The target is a DUF1659 domain-containing protein from Sporomusaceae.

Target sequence: MAVVKVPQNSTIAVKLQKGVTTSGSPAYVTRNYTCKPAATDQDMFDVAVALMGLQSYPVADITRVDNANLISE

Starting minibinder sequence: SEEKEKRVEEIRERQAEKYKGEPELLRLFKEMVREMRKARKKGLRKLAKEIYEKYMAKIIRALLKLYKVEMSDKTIAQVVRDNKKALLGDD

Backbone model:
Amino acid sequence: MAVVKVPQNSTIAVKLQKGVTTSGSPAYVTRNYTCKPAATDQDMFDVAVALMGLQSYPVADITRVDNANLISE
Amino acid sequence: SEEKEKRVEEIRERQAEKYKGEPELLRLFKEMVREMRKARKKGLRKLAKEIYEKYMAKIIRALLKLYKVEMSDKTIAQVVRDNKKALLGDD
């Protein structure tokens, strides 16, 4: 009996710096966009930069989050 | 304000520069900006929002195709909403 990994949709998490906290540290907001998992890391990064270029907060971080089911066959 | 309008113009110029290698994207973006500006001059904020939503959905779909990333219509609508404030000077 083998366990196989079945990919699910991925999430592109874009961390934006919206200002500073009361302590003076950076304040962040994260925006999450679901996409098909087949895209390369480079393509996901590039599209995230392109999509966020229309808003004024600087992009601090781009994270790819992959999800998968583990099933027994 | 004049400072707010200058920032909006800076964002528009930055985005047009990114599209210079992609004539269809540049055309859609320039047309959107022109039509939004005309609506704003007439005080028609709802029309400006409708123009933004129509063109931005097309621009986002073109970007997704260019970068070979697939998103649902629901996610595309979310991207449209998330970027609206920067281009409309949202109230």
């Amino acid at each position: 009996m083998a366990v196989v990994k079945v990919p699910q949709n991925s999430t592109i998490a874009v961390k934006l710096q919206k200002g500073v906290t009361t302590s003076g540290s950076p304040a962040y907001v994260t925006r999450n966009y679901t996409c098909k998992p087949a895209a390369t890391d480079q393509d996901m990064f590039d599209v995230a930069v392109a999509l966020m270029g229309l808003q004024s907060y600087p992009v601090a971080d781009i994270t790819r989050v992959d999800n998968a089911n583990l099933i027994s066959e | 304000s004049e400072e707010k309008e200058k920032r909006v113009e800076e964002i528009r110029e930055r985005q047009a520069e990114k599209y210079k290698g992609e004539p269809e994207l540049l055309r859609l973006f320039k047309e959107m900006v022109r039509e939004m500006r005309k609506a704003r001059k007439k005080g028609l904020r709802k029309l400006a929002k409708e123009i933004y939503e129509k063109y931005m959905a097309k621009i986002i779909r073109a970007l997704l195709k260019l970068y070979k990333v697939e998103m649902s219509d629901k996610t595309i609508a979310q991207v449209v909403r998330d970027n609206k404030k920067a281009l409309l000077g949202d109230d």

All structures and outcomes here are computed, so each verdict reflects a predicted interface rather than a measured affinity.

## Variant 1: L64W+M71L

L64W+M71L comes out far behind the starting design, our first baseline, in the prediction. Before the edits, binder Leu64 in helix 3 only grazes target Val47, while Met71, in the following loop, rests against target Tyr33, Cys35 and Leu51. The variant cannot be placed reliably on the target, so there are no new contacts to inspect. Tryptophan may be too bulky, or branched leucine may fit poorly where flexible methionine sits, but the two effects cannot be separated.

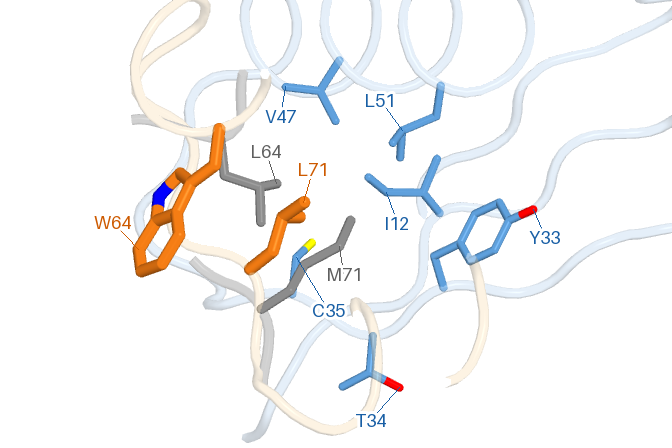
L64W+M71L near target Tyr33, Cys35, Val47 and Leu51, with old side chains in gray, new ones in orange and target residues in blue. Each close-up shows one of several predicted models, with close polar atoms joined by dashes; the description keeps to bonds found in a majority of the models.

## Variant 2: E70D+T75V

E70D+T75V is predicted to be neutral, and the baseline stays. In the binder loop, Asp70 keeps both the packing and the backbone-to-backbone hydrogen bond that Glu70 makes with target Lys36. In binder helix 4, Val75 touches target Tyr33 as threonine does and adds target Thr34. Valine and threonine have similar shapes, which probably makes the swap easy to accommodate.

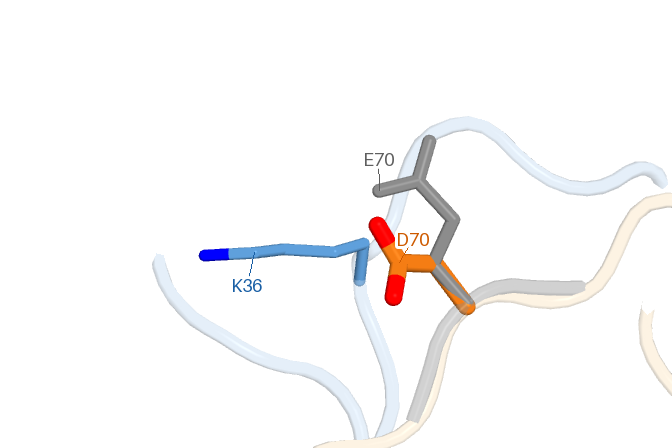
E70D beside target Lys36.

## Variant 3: V69N

V69N is predicted to impair binding. Val69, in the binder loop, sits against target Cys35, Asp43 and Val47. Asparagine makes only glancing contact with target Cys35, Lys36, Ala39, Met44 and Val47. A polar amide is costly to take out of water unless it finds hydrogen-bond partners, and this largely nonpolar patch seems to offer little in return.

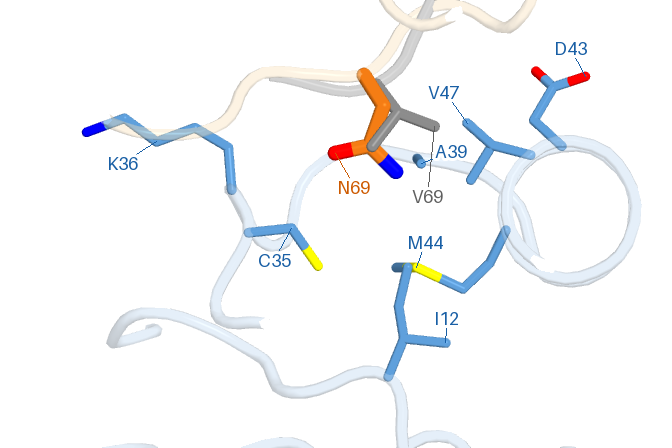
V69N among target Cys35, Ala39, Asp43, Met44 and Val47.

## Variant 4: E70D

On its own, E70D finishes level with the baseline in the prediction. The shorter binder side chain leaves the packing and backbone hydrogen bond with target Lys36 intact. New contacts elsewhere, from binder Leu63 to target Leu51 and binder Asn83 to target Gln55, bring no clear advantage.

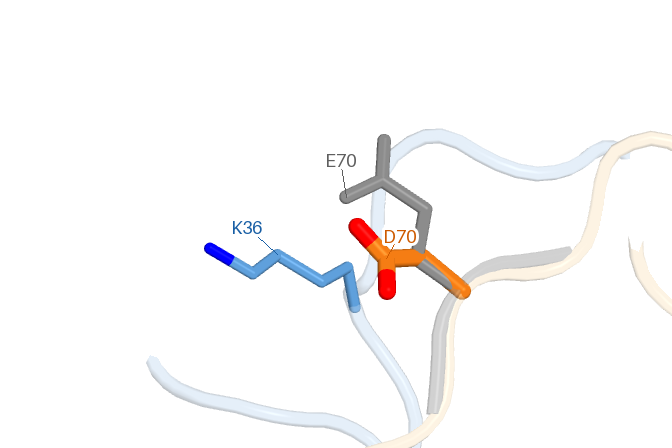
The E70D edit with target Lys36.

## Variant 5: K18N+V69M

The pair K18N+V69M is predicted to be deleterious. Binder Lys18 in helix 1 brushes target Val49 and Gly53, whereas Asn18 has no consistent partner. Binder Met69 keeps valine's contacts with target Cys35 and Val47 but trades Asp43 for Ala39 and Met44. Nearby, binder Tyr67 loses target Ala50, and binder Met71 loses target Tyr33. The longer side chain may unsettle the loop, though either edit could be responsible.

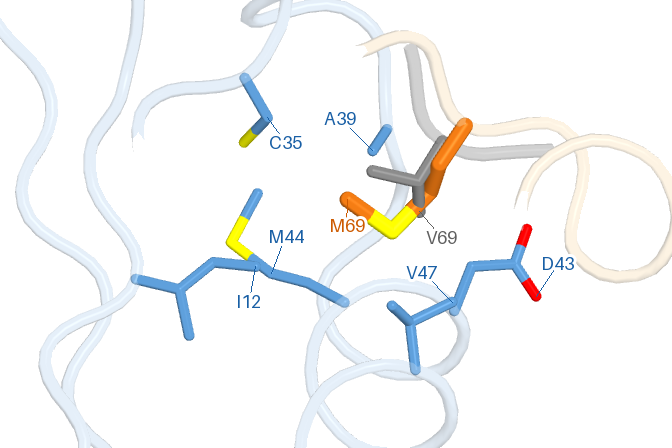
V69M surrounded by target Cys35, Ala39, Asp43, Met44 and Val47.

## Variant 6: L64F

With L64F, the design comes out behind in the prediction. Binder Phe64 lies against target Val47 and Leu51, where leucine hardly reaches Val47. Other contacts shift too: binder Gln15 gains a hydrogen bond to the backbone of target Leu54, while binder Ala86 loses target Gln55. The contacts do not explain the decline, and they show that extra hydrophobic contact need not help.

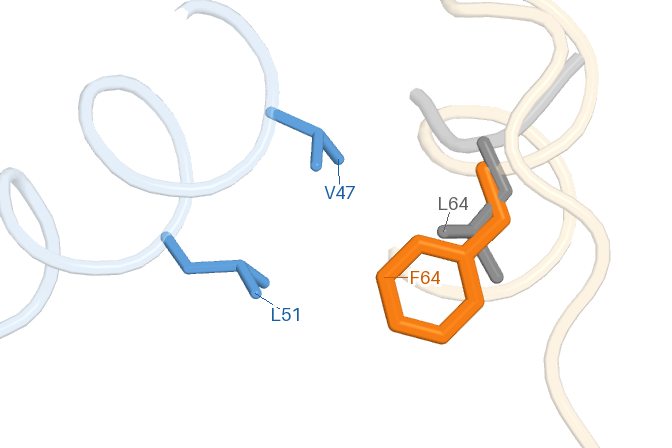
L64F facing target Val47 and Leu51.

## Variant 7: E70W

E70W leaves predicted binding about the same. Binder Trp70 retains the packing and backbone hydrogen bond with target Lys36. Since glutamate, aspartate and tryptophan fare alike, this position probably contributes through its main chain, with little need for a negative charge beside the lysine.

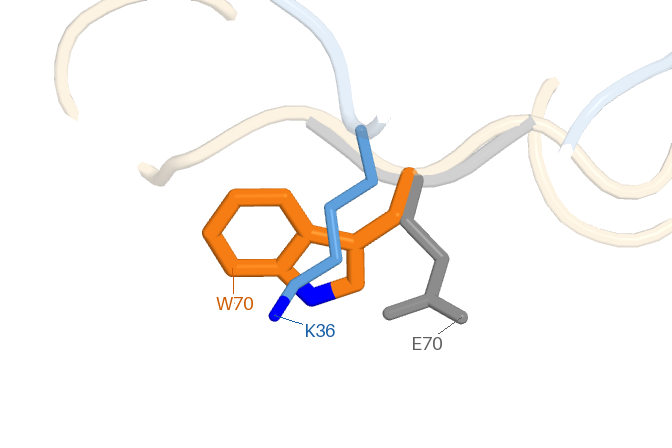
E70W next to target Lys36.

## Variant 8: L63Y+D82T

L63Y+D82T is predicted to improve binding, and both edits enter the baseline. In binder helix 3, Leu63 only skims target Val47, Ala50 and Leu51, whereas Tyr63 settles against Ala50, Leu51 and Leu54. In binder helix 4, Thr82 keeps aspartate's contact with target Arg31 and its hydrogen bond to target Tyr33, but no longer packs against that tyrosine. Among other shifts, binder Ala86 gains a backbone hydrogen bond to target Ser56 and contact with Tyr57.

A broad aromatic ring covering the nonpolar face of the target helix is a plausible explanation. Neither edit is tested alone, however, so the credit belongs to the pair.

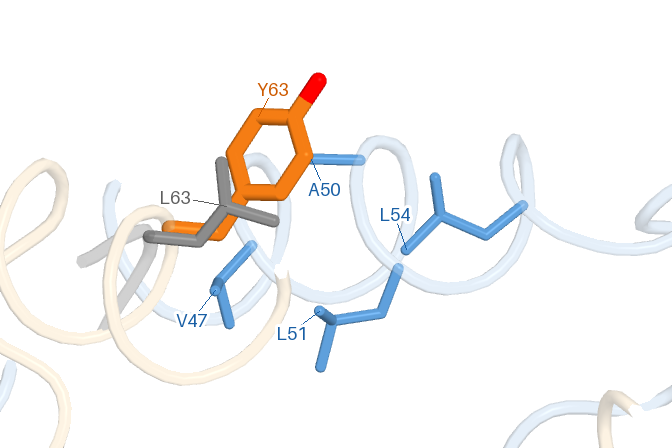
L63Y alongside target Val47, Ala50, Leu51 and Leu54.

## Variant 9: Y63K+V79R

Against the new baseline, Y63K+V79R is predicted to be strongly deleterious. It replaces binder Tyr63, which covers target Ala50, Leu51 and Leu54, and binder Val79, which meets target Tyr33 from helix 4. No dependable model of the complex results. Putting positive charges into these hydrophobic contacts is a likely cause, although each edit's share is unknown.

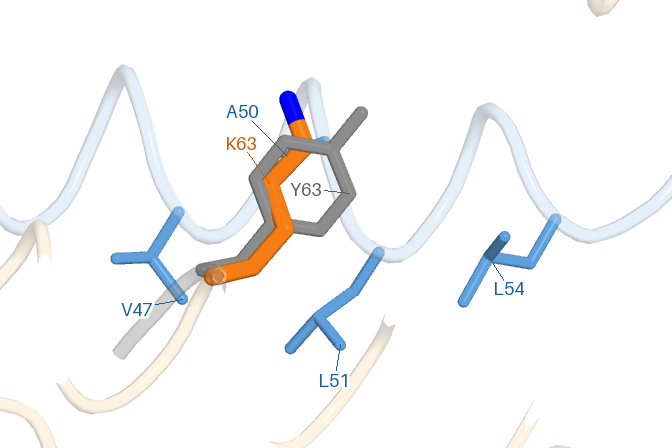
Y63K near target Val47, Ala50, Leu51 and Leu54.

## Variant 10: Y67I

The prediction puts Y67I far behind the baseline. Tyr67, late in binder helix 3, leans on target Asp46 and Val47, and with isoleucine the binder's placement becomes uncertain. Hydrophobicity alone is apparently insufficient here. A short, beta-branched side chain probably cannot reproduce the reach and flat surface of the ring.

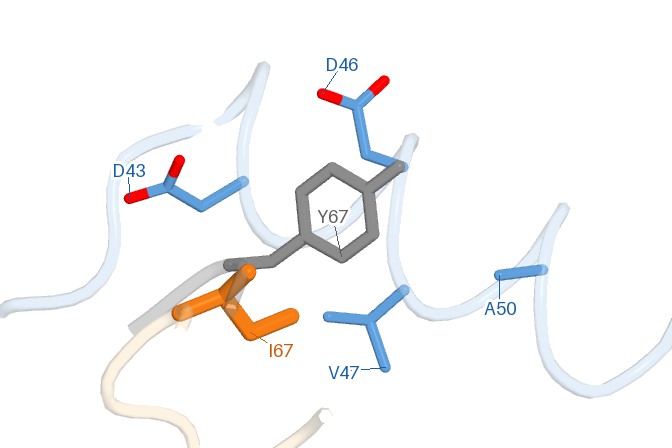
Y67I opposite target Asp43, Asp46, Val47 and Ala50.

## Variant 11: R7E

R7E is predicted to be neutral and is not kept. Arg7 in binder helix 1 makes only marginal contact with target Ser56, and Glu7 has no lasting contact with the target. Tolerance of a full charge reversal suggests that this peripheral position contributes little.

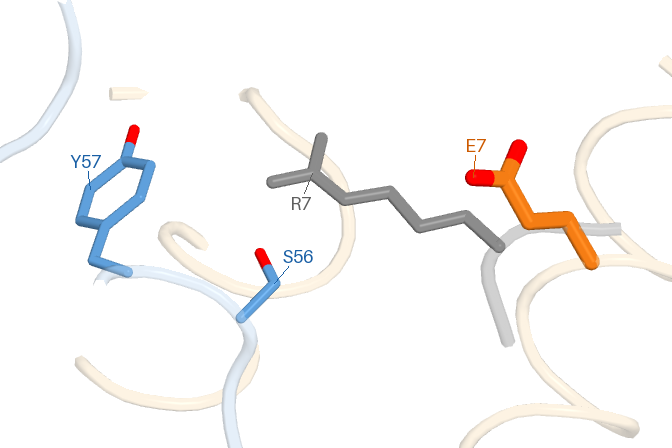
R7E with target Ser56 and Tyr57.

## Variant 12: L87D

L87D comes out ahead in the prediction and is carried forward. Leu87 in binder helix 4 sits loosely by target Leu54, Gln55 and Ser56. Aspartate contacts Gln55 and hydrogen-bonds to both the backbone and the side chain of Ser56. This target loop offers hydrogen-bond donors that a carboxylate can use and leucine's side chain cannot, which probably explains the gain.

Elsewhere, binder Tyr19 now reaches target Leu54, binder Met71 meets target Leu51, and binder Gln15 bonds to the backbone of target Gly53. Binder Ala86 gives up its hydrogen bond to target Ser56.

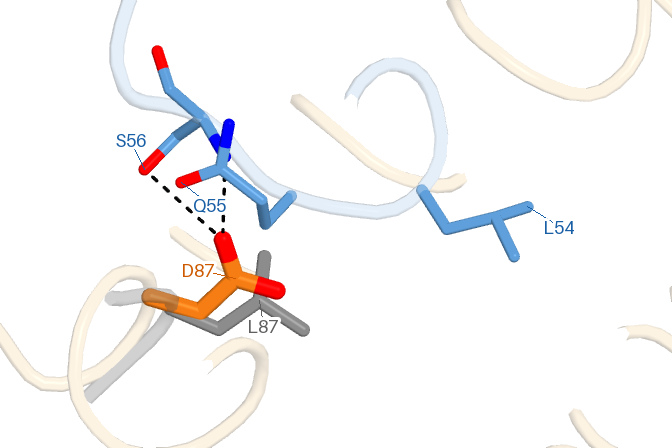
L87D beside target Leu54, Gln55 and Ser56.

## Variant 13: M71I+N83T

M71I+N83T is predicted to impair binding severely. In the baseline, binder Met71 nestles against target Cys35 and Leu51, while binder Asn83 in helix 4 hydrogen-bonds to the backbone of target Leu51 and touches Gln55. The variant yields no trustworthy binding arrangement. Both replacements are shorter and beta-branched, so either might fail to reach its partners.

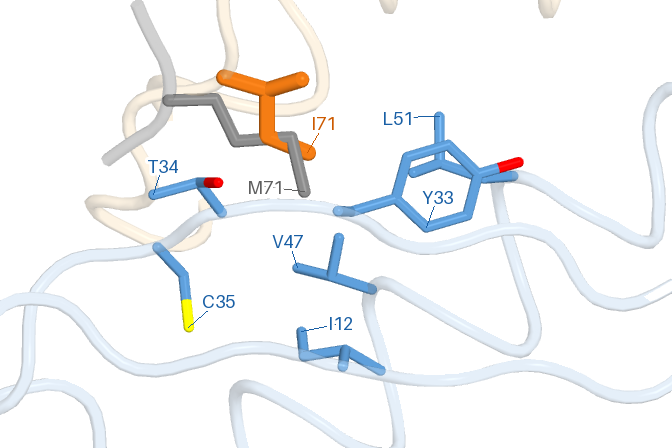
M71I among target Tyr33, Cys35, Val47 and Leu51.

## Variant 14: K18R

K18R is predicted to be beneficial and joins the baseline. Binder Lys18 in helix 1 rests on target Gly53. Arg18 instead lies against target Leu54 and Gln55 and hydrogen-bonds to the Leu54 backbone. The charge is unchanged, so the advantage likely comes from arginine's reach and its flat guanidinium group, a good donor for a carbonyl at the end of a helix.

Binder Ala86 also regains its bond to target Ser56. The predicted gain comes despite binder Ile11, Gln15 and Met56 losing their interactions with target Ser56, Gly53 and Leu54, respectively.

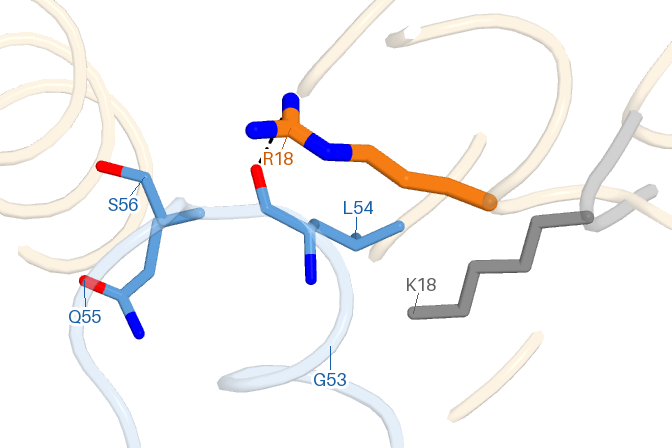
K18R near target Gly53, Leu54, Gln55 and Ser56, with the old binder superimposed on the new pose.

## Variant 15: D87L

Restoring leucine with D87L leaves the design far behind in the prediction. The hydrogen bonds from binder Asp87 to target Ser56 disappear, and leucine only brushes target Leu54, Gln55 and Ser56. Binder Arg18 also loses its hold on target Leu54 and Gln55, even as binder Phe29 and Met56 pick up contact with Leu54. Asp87 may therefore help position Arg18, which would account for the size of the drop.

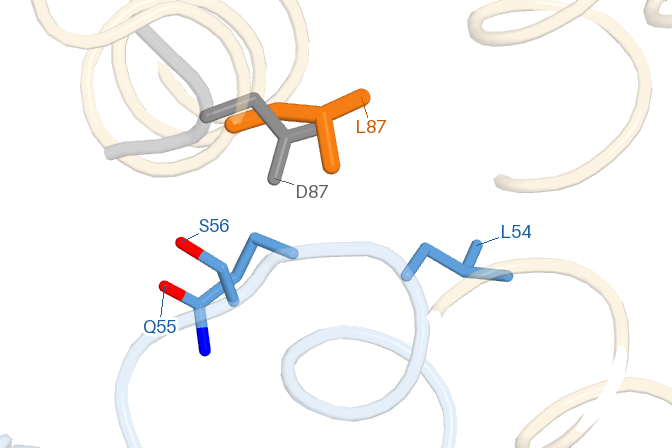
D87L next to target Leu54, Gln55 and Ser56.

## Variant 16: D87F

D87F is predicted to be deleterious, so Asp87 stays. Binder Phe87 hydrogen-bonds to target Ser56 through its own backbone, but its ring cannot replace the carboxylate's bonds. Binder Arg18 again lets go of target Leu54 and Gln55. Both hydrophobic residues tried here trail aspartate, consistent with a site that rewards a hydrogen-bond acceptor.

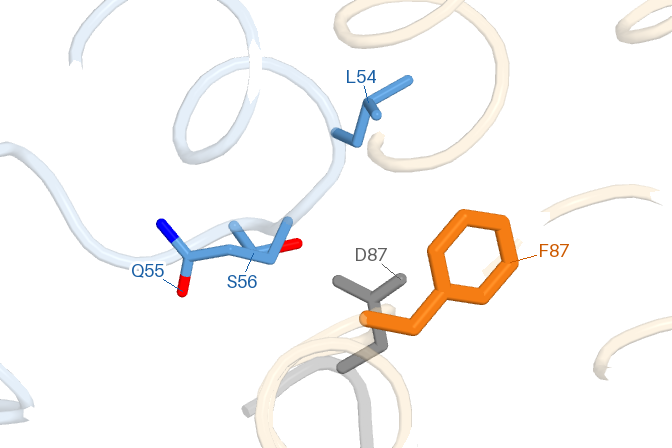
D87F alongside target Leu54, Gln55 and Ser56.

## What the predictions favor

The best design overall is K18R+L63Y+D82T+L87D. It comes out far ahead of the start in the prediction, with a confidently modelled interface.

Final sequence: SEEKEKRVEEIRERQAERYKGEPELLRLFKEMVREMRKARKKGLRKLAKEIYEKYMAKIIRAYLKLYKVEMSDKTIAQVVRTNKKADLGDD

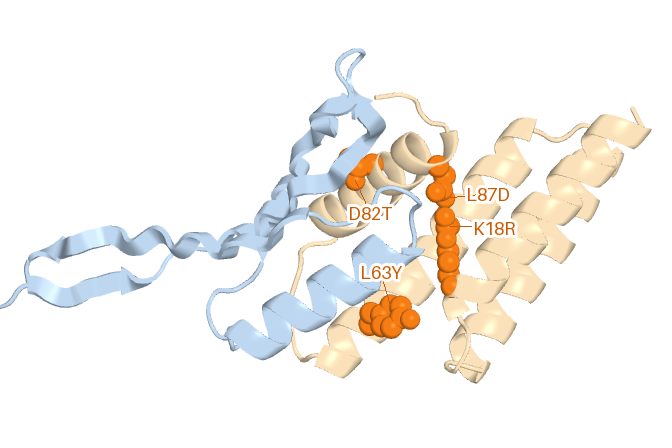
The whole final complex, with the target in pale blue, the binder in pale orange and side chains that differ from the start as orange spheres.

Along the target helix from Asp43 to Leu54, the predictions favor well-fitted nonpolar surfaces: aromatic rings at binder Tyr63 and Tyr67, and a compact hydrophobic residue at Val69. Binder Met71 and Val79 extend this packing to target Cys35 and Tyr33, while binder Thr82 and Asn83 add hydrogen bonds to target Tyr33 and the Leu51 backbone. Single edits support the choices at 67 and 69, while the evidence for the others comes from paired edits.

Where the target helix gives way to a loop, at Leu54 to Ser56, the predictions favor polar partners. Binder Arg18 donates a hydrogen bond to the target backbone, and binder Asp87 accepts bonds from Ser56. Binder positions 7 and 70 tolerate every replacement tried, and 75 accommodates threonine or valine.

The predictions argue against large aromatics at binder position 64, isoleucine at 67, asparagine at 69 and hydrophobic residues at 87. They also disfavor positive charges at 63 and 79 together, and beta-branched replacements at 71 and 83 together.